Target, an iron-sulfur cluster assembly accessory protein from Armatimonadota: MSEMTLDRNIETTPSIVTLTPAAISQVRYLLQKKGNPALGLRLGVKGGGCSGLSYVMNLEENPTEKDHTYEVEGVRVFVDKKSATFLEGVTLDYSTRNLLEGGWVWSNPNAARGCGCGTSFTPK

Starting design, an 84-residue minibinder: SSYYEYFKALFEKKVPDYADAAMDILNRIQFKGIEESDEDDAEWFADIMVSLMGDLGLSEEEKEDLKEKFEEVFREFWKELKSS

The two are predicted to dock like this:
């Protein structure tokens, strides 16, 4: 008599920051422009900016053990665990109407206010 | 909770002139990230603290000194937590 146990270790990791289709398209364009489609998108938070905290965005090759990692339509996203608690529910969009600030648009439901430039926020 | 009292004692010891403001900031951000972090993240938290305190009228050297003292508070918090 043998017992087979299927190990269901597959976990659905929810997106911490939601990327709109426009944001995904823009990231894919940047990856092609850099010539390295294996890079992922790092998102995070640091001190600074006109409203106290700044959003961090970089293209990086590898996550660390201190990152949450998920994938959206072939774009790997790395969010460091300490930053993730500030970014829950954030939406990242891209719009040609915001080109002065680089085109990226952050919508953060947990921010008390953002700056006029759109790249910083004050937490609630 | 115990995090609040630990941080309050440490800030009062290391940066008494800023302890009340520092604790107000930690309460406002609800201690986010503390449980996911360790002493290697102390500079990150210190930077957030100085940034959220706003314009203090300090020179860049004085701001860096304050940041270093905040960093020592966070590093000591995780050291004390581990030794408990």
């Amino acid at each position: 008599m043998s017992e087979m146990t299927l190990d269901r270790n597959i976990e659905t990791t929810p997106s911490i920051v939601t990327l709109t289709p426009a944001a995904i398209s823009q990231v894919r364009y940047l990856l092609q422009k850099k010539g390295n489609p294996a890079l992922g998108l790092r998102l995070g938070v640091k001190g600074g900016g006109c409203s106290g905290l700044s959003y961090v965005m970089n293209l990086e090759e590898n996550p660390t053990e201190k990152d949450h990692t998920y994938e959206v339509e072939g774009v790997r996203v790395f969010v460091d665990k300490k930053s993730a608690t500030f970014l829950e529910g954030v939406t990242l969009d891209y719009s040609t109407r915001n080109l002065l600030e680089g085109g990226w648009v952050w919508s953060n439901p947990n921010a008390a206010r953002g700056c006029g430039c759109g790249t910083s926020f004050t937490p609630k | 909770s115990s995090y609040y009292e630990y941080f309050k004692a440490l800030f009062e010891k290391k940066v008494p002139d800023y302890a009340d403001a520092a604790m107000d900031i930690l309460n406002r951000i609800q201690f986010k990230g503390i449980e996911e972090s360790d002493e290697d993240d102390a500079e990150w938290f210190a930077d957030i603290m100085v940034s959220l305190m706003g314009d203090l009228g300090l020179s860049e050297e004085e701001k860096e000194d304050l940041k270093e003292k905040f960093e020592e508070v966070f590093r000591e918090f995780w050291k004390e937590l581990k030794s408990s």

The target's site comprises a helical stretch (K81, K82, T85, F86), strand residues (V45 to G47, L53, P123) and loop residues (G48, G52, K66, K124). The binder meets it with helices 2 to 4 and a connecting loop. Every structure and effect reported here is computed, not measured. Residues belong to the binder unless marked as the target's.

Round 1. What does K32G/D47K/L52Y do to the starting design?

Prediction: Computed binding goes down sharply. Originally, K32 rests against target T85 and F86, D47 hydrogen-bonds to the target G47 backbone, and L52 nestles among target G52, L53 and P123. The variant cannot be placed reliably, so its contacts offer no explanation. The start remains the working design.

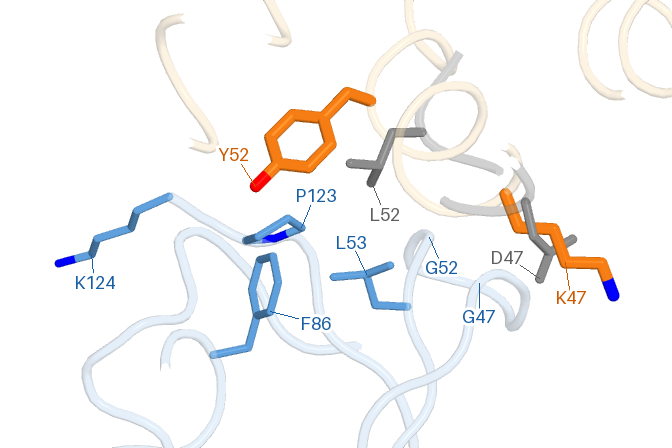
L52Y and D47K near target G47, L53 and P123, with old side chains gray, new ones orange and target residues blue. Here and below, any dashes link polar atoms that lie close in one sampled model; the description keeps to bonds found in a majority of the models.

Round 2. How does I29F/S37E/S51M fare?

Prediction: It comes out far behind and is dropped. F29 keeps the contacts with target F86 and P123, and loop residue 37 stays peripheral. M51 lies against target G48 and G52 but loses serine's hydrogen bond to the target G48 backbone. Methionine may be too bulky for this glycine-rich stretch.

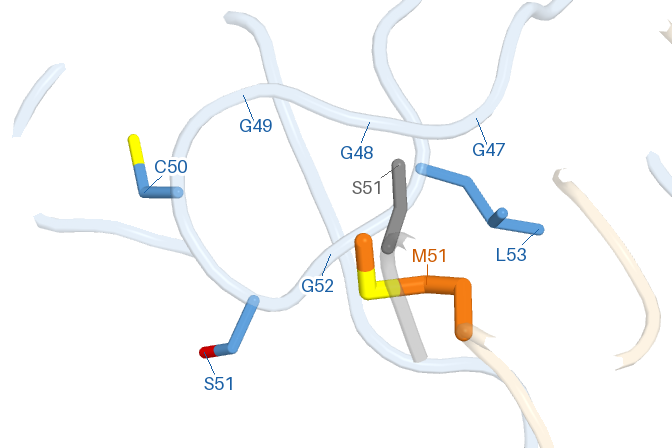
S51M beside target G47, G48 and G52.

Round 3. What follows from G33V/F45Y/S51A?

Prediction: Predicted affinity increases, and this becomes the working design. V33 in helix 3 meets target K81 and K82, while Y45 in helix 4 presses on target K82, which phenylalanine only grazed. A51 gives up the hydrogen bond but fits against target G47 and G52. Covering the lysines' hydrocarbon stems may help, though no mutation is tested alone.

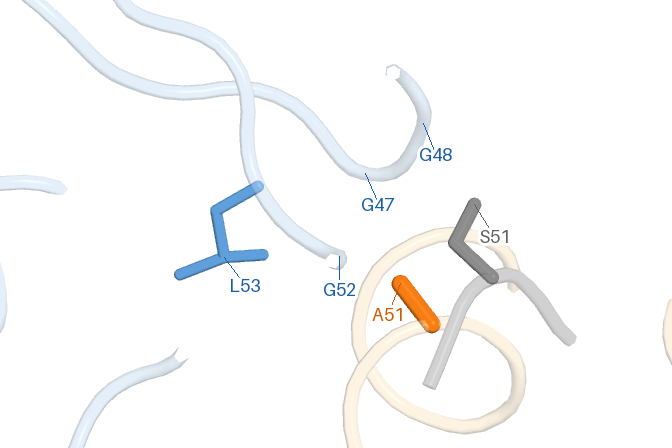
S51A beside target G47, G48 and G52.

Round 4. Where does R28I/D38I/W44M leave binding?

Prediction: The set is expected to reduce affinity greatly and is discarded. Beforehand, R28 hydrogen-bonds with target T85 and K124, D38 forms a salt bridge with target K66, and W44 bonds to the target V45 backbone. No dependable complex emerges, plausibly because the nonpolar side chains cannot replace the polar links.

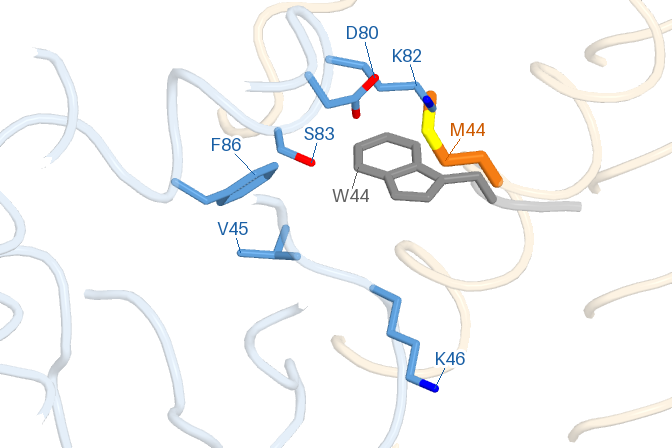
W44M overlaid on the earlier design's pose, near target V45, K82 and F86.

Round 5. What is the effect of Y3R/Q30G/S83N?

Prediction: This variant outperforms the working design in silico and replaces it. The positions lie in helix 1, a loop and helix 5, and none touches the target consistently before or after. Contacts do not explain the gain.

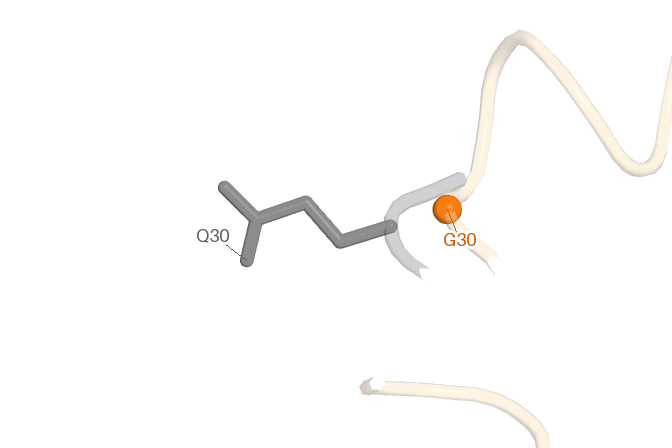
Q30G, with no target residue near enough to draw.

Round 6. How does V33D/A51E compare?

Prediction: Computed binding goes down steeply, so neither mutation stays. D33 loses valine's hold on target K82, and E51 puts a long, charged side chain against target G47 and G48. R28 also loses both hydrogen bonds. These two spots probably suit compact nonpolar groups better than carboxylates, which are costly to remove from water.

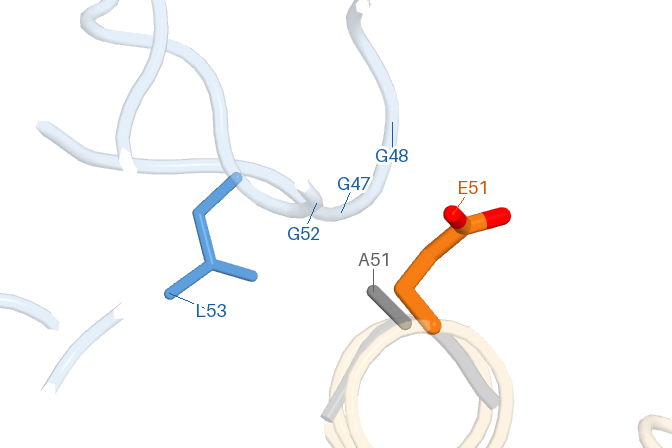
A51E next to target G47, G48 and G52.

Round 7. What happens with W44T/D47M/L52V?

Prediction: It underperforms by a wide margin in silico and is set aside. T44 still touches target K82 but lacks tryptophan's bond to the target V45 backbone. V52 retains target F86 and P123 while losing target L53, and M47 settles against target G47. Shorter reach at 44 and 52 may be the cost.

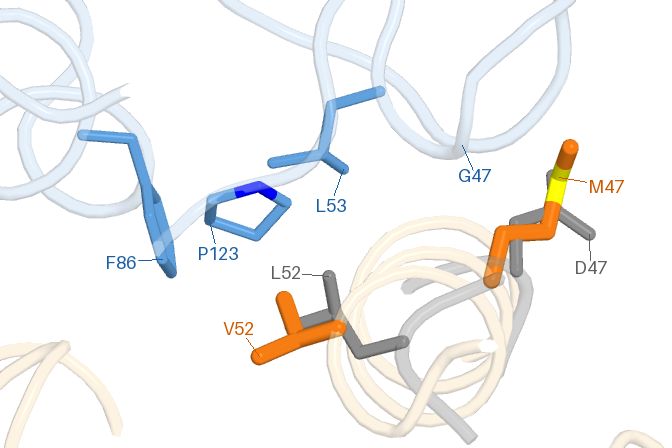
L52V and D47M with target G47, L53, F86 and P123.

Round 8. What does K13E/E60D/K79E do?

Prediction: Predicted affinity is essentially unchanged, and the working design stands. These positions in helices 1 and 5 make no lasting target contact in either form, which may be why two charge reversals are tolerated.

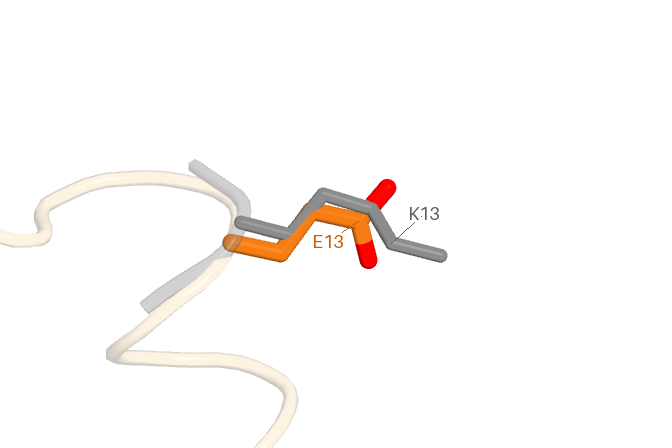
K13E, with no target residue in drawing range.

Round 9. How does R28H/D38E/D47T perform?

Prediction: It comes out well behind and is not kept. H28 preserves the main-chain bond to target T85 and leans on target F86, but loses target P123 and the bond to the target K124 backbone. E38 still pairs with target K66, and T47 contacts target G47. The loss may reflect histidine's shorter reach, along with a broken salt bridge between D41 and target K82.

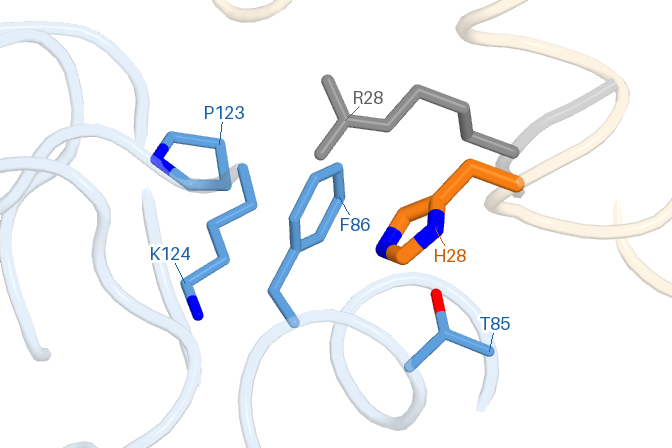
R28H among target T85, F86, P123 and K124.

Round 10. What comes of I29L/E36Q/D38R?

Prediction: A large decrease in predicted affinity rules it out. L29 still meets target F86, while Q36 loses only marginal contacts. R38 replaces the salt bridge to target K66 with two neighboring positive charges, making repulsion a likely contributor.

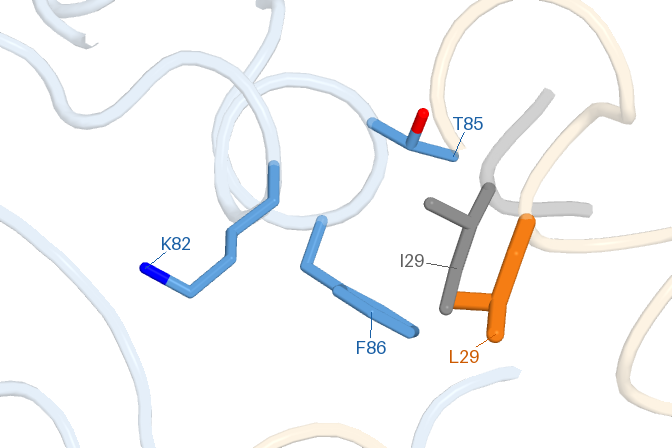
I29L near target K82, T85 and F86.

Round 11. Where does R28F/V33A/I48V land?

Prediction: It underperforms in silico, leaving the working design in place. F28 lies against target T85 and F86 without either of arginine's hydrogen bonds, and A33 only brushes target K82. V48 makes firmer contact with target L53, apparently too little to compensate.

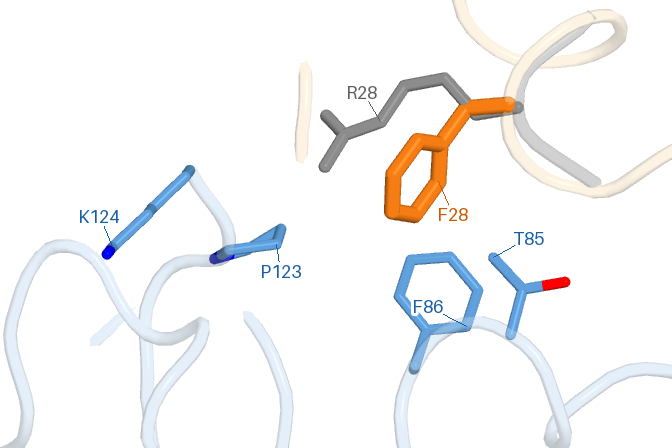
R28F among target T85, F86, P123 and K124.

Round 12. What results from V33I/D47S/L52M?

Prediction: Computed binding goes down, and the set is dropped. I33 maintains contact with target K82, and S47, like aspartate, merely skims target G47. M52 keeps target F86 and P123 but loses target L53, suggesting that leucine's shape fits this hydrophobic patch better.

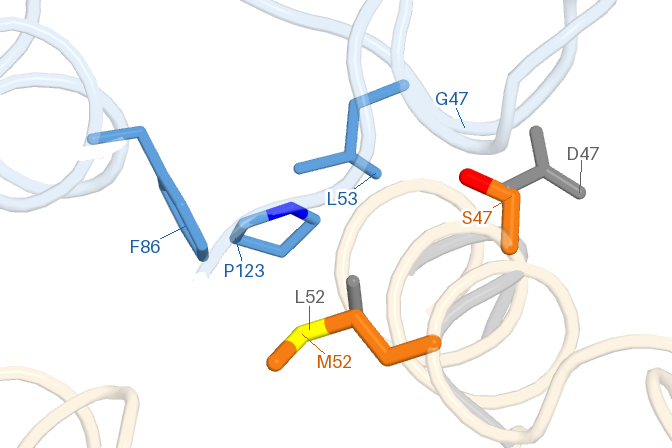
L52M and D47S with target G47, L53, F86 and P123.

Round 13. How does E64K/F74M fare?

Prediction: The pair is expected to enhance affinity and joins the working design. Neither helix 5 position engages the target consistently, before or after. I29 gains contact with target K82, so an indirect adjustment is possible, but the cause is unclear.

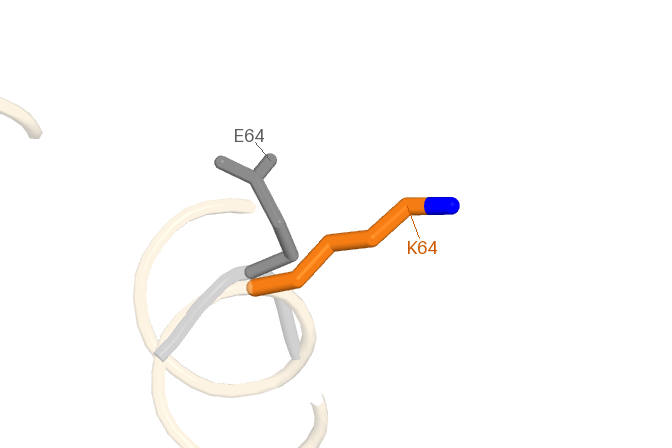
E64K, with no target residue close enough to show.

Round 14. What is the effect of W44Y/Y45D/A51Y?

Prediction: Predicted affinity decreases sharply, so the mutations are discarded. In the working design, W44 bonds to target V45, both W44 and Y45 touch target K82, and A51 sits against target G47 and G52. The variant has no trustworthy placement; altered aromatic contacts and crowding at 51 are possible reasons.

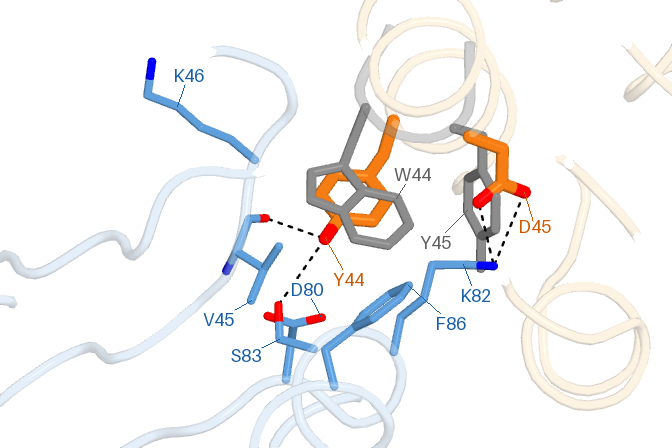
W44Y and Y45D near target V45, K82 and F86.

Round 15. How does R28D/D40P/D41T compare?

Prediction: It comes out far behind, and nothing carries forward. D28 loses arginine's hydrogen bonds to target T85 and K124. T41 still touches target K82 but forfeits the salt bridges to target K66 and K82. P40 loses a faint contact with target K66 and may also strain helix 4.

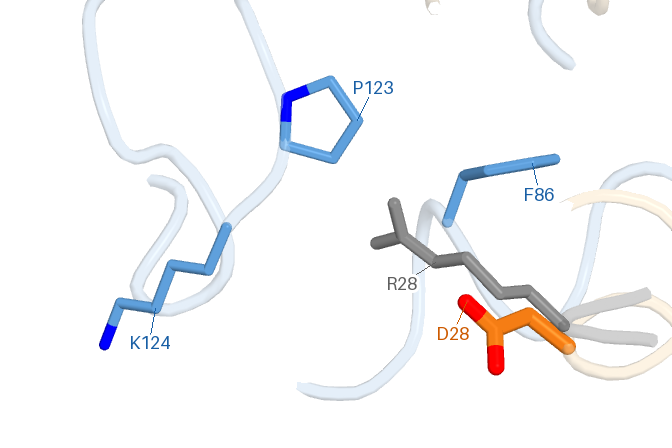
R28D near target F86, P123 and K124.

Round 16. What follows from Y45L/I48V/A51L?

Prediction: Computed binding goes down greatly, and the working design stays. The replaced helix 4 residues contact target K82 (from Y45), target K46 (from I48) and target G47 and G52 (from A51). How the variant sits is uncertain, although crowding by L51 would fit the other large substitutions there.

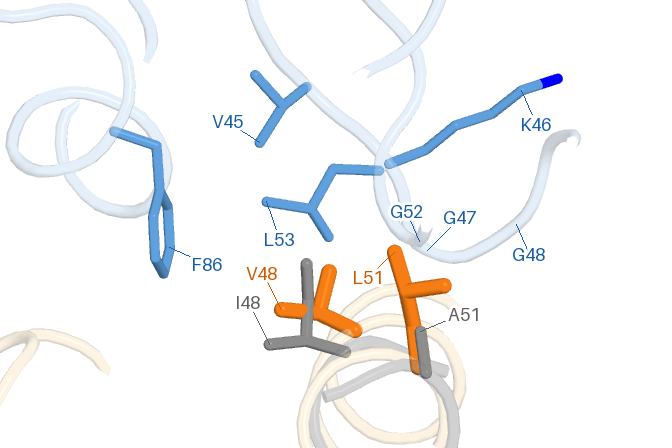
A51L and I48V overlaid on the earlier design's pose, near target K46, G47, G52 and L53.

The best design is that of round 13, carrying Y3R/Q30G/G33V/F45Y/S51A/E64K/F74M/S83N. It far outperforms the start in silico, and its interface is predicted with confidence.

Final design: SSRYEYFKALFEKKVPDYADAAMDILNRIGFKVIEESDEDDAEWYADIMVALMGDLGLSEEEKKDLKEKFEEVMREFWKELKNS

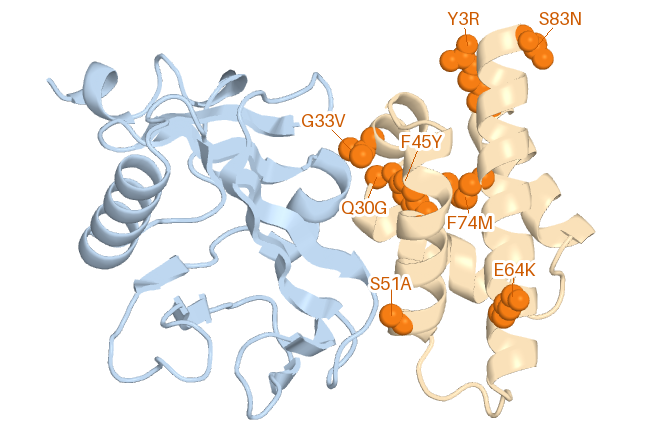
The whole final complex, with the target pale blue, the binder pale orange and side chains that differ from the start as orange spheres.

The predictions favor a binder that meets the target's lysines with both charge and nonpolar surface. Acidic D38 and D41 pair with target K66, and D41 also pairs with target K82, which I29, V33, W44 and Y45 surround. They favor long hydrogen-bond donors facing the target's backbone, with R28 reaching target K124 and W44 reaching target V45. Along helix 4, they favor I48 beside target K46, a small alanine at 51 against the target's glycines, and leucine at 52 spanning target L53, F86 and P123.

The predictions disfavor bulk at 51, positive charge at 38, loss of the acid at 41, an acidic or smaller residue at 33, and the replacements tried for R28, W44 and L52. Because every mutation is tested alongside others, each of these preferences remains an inference.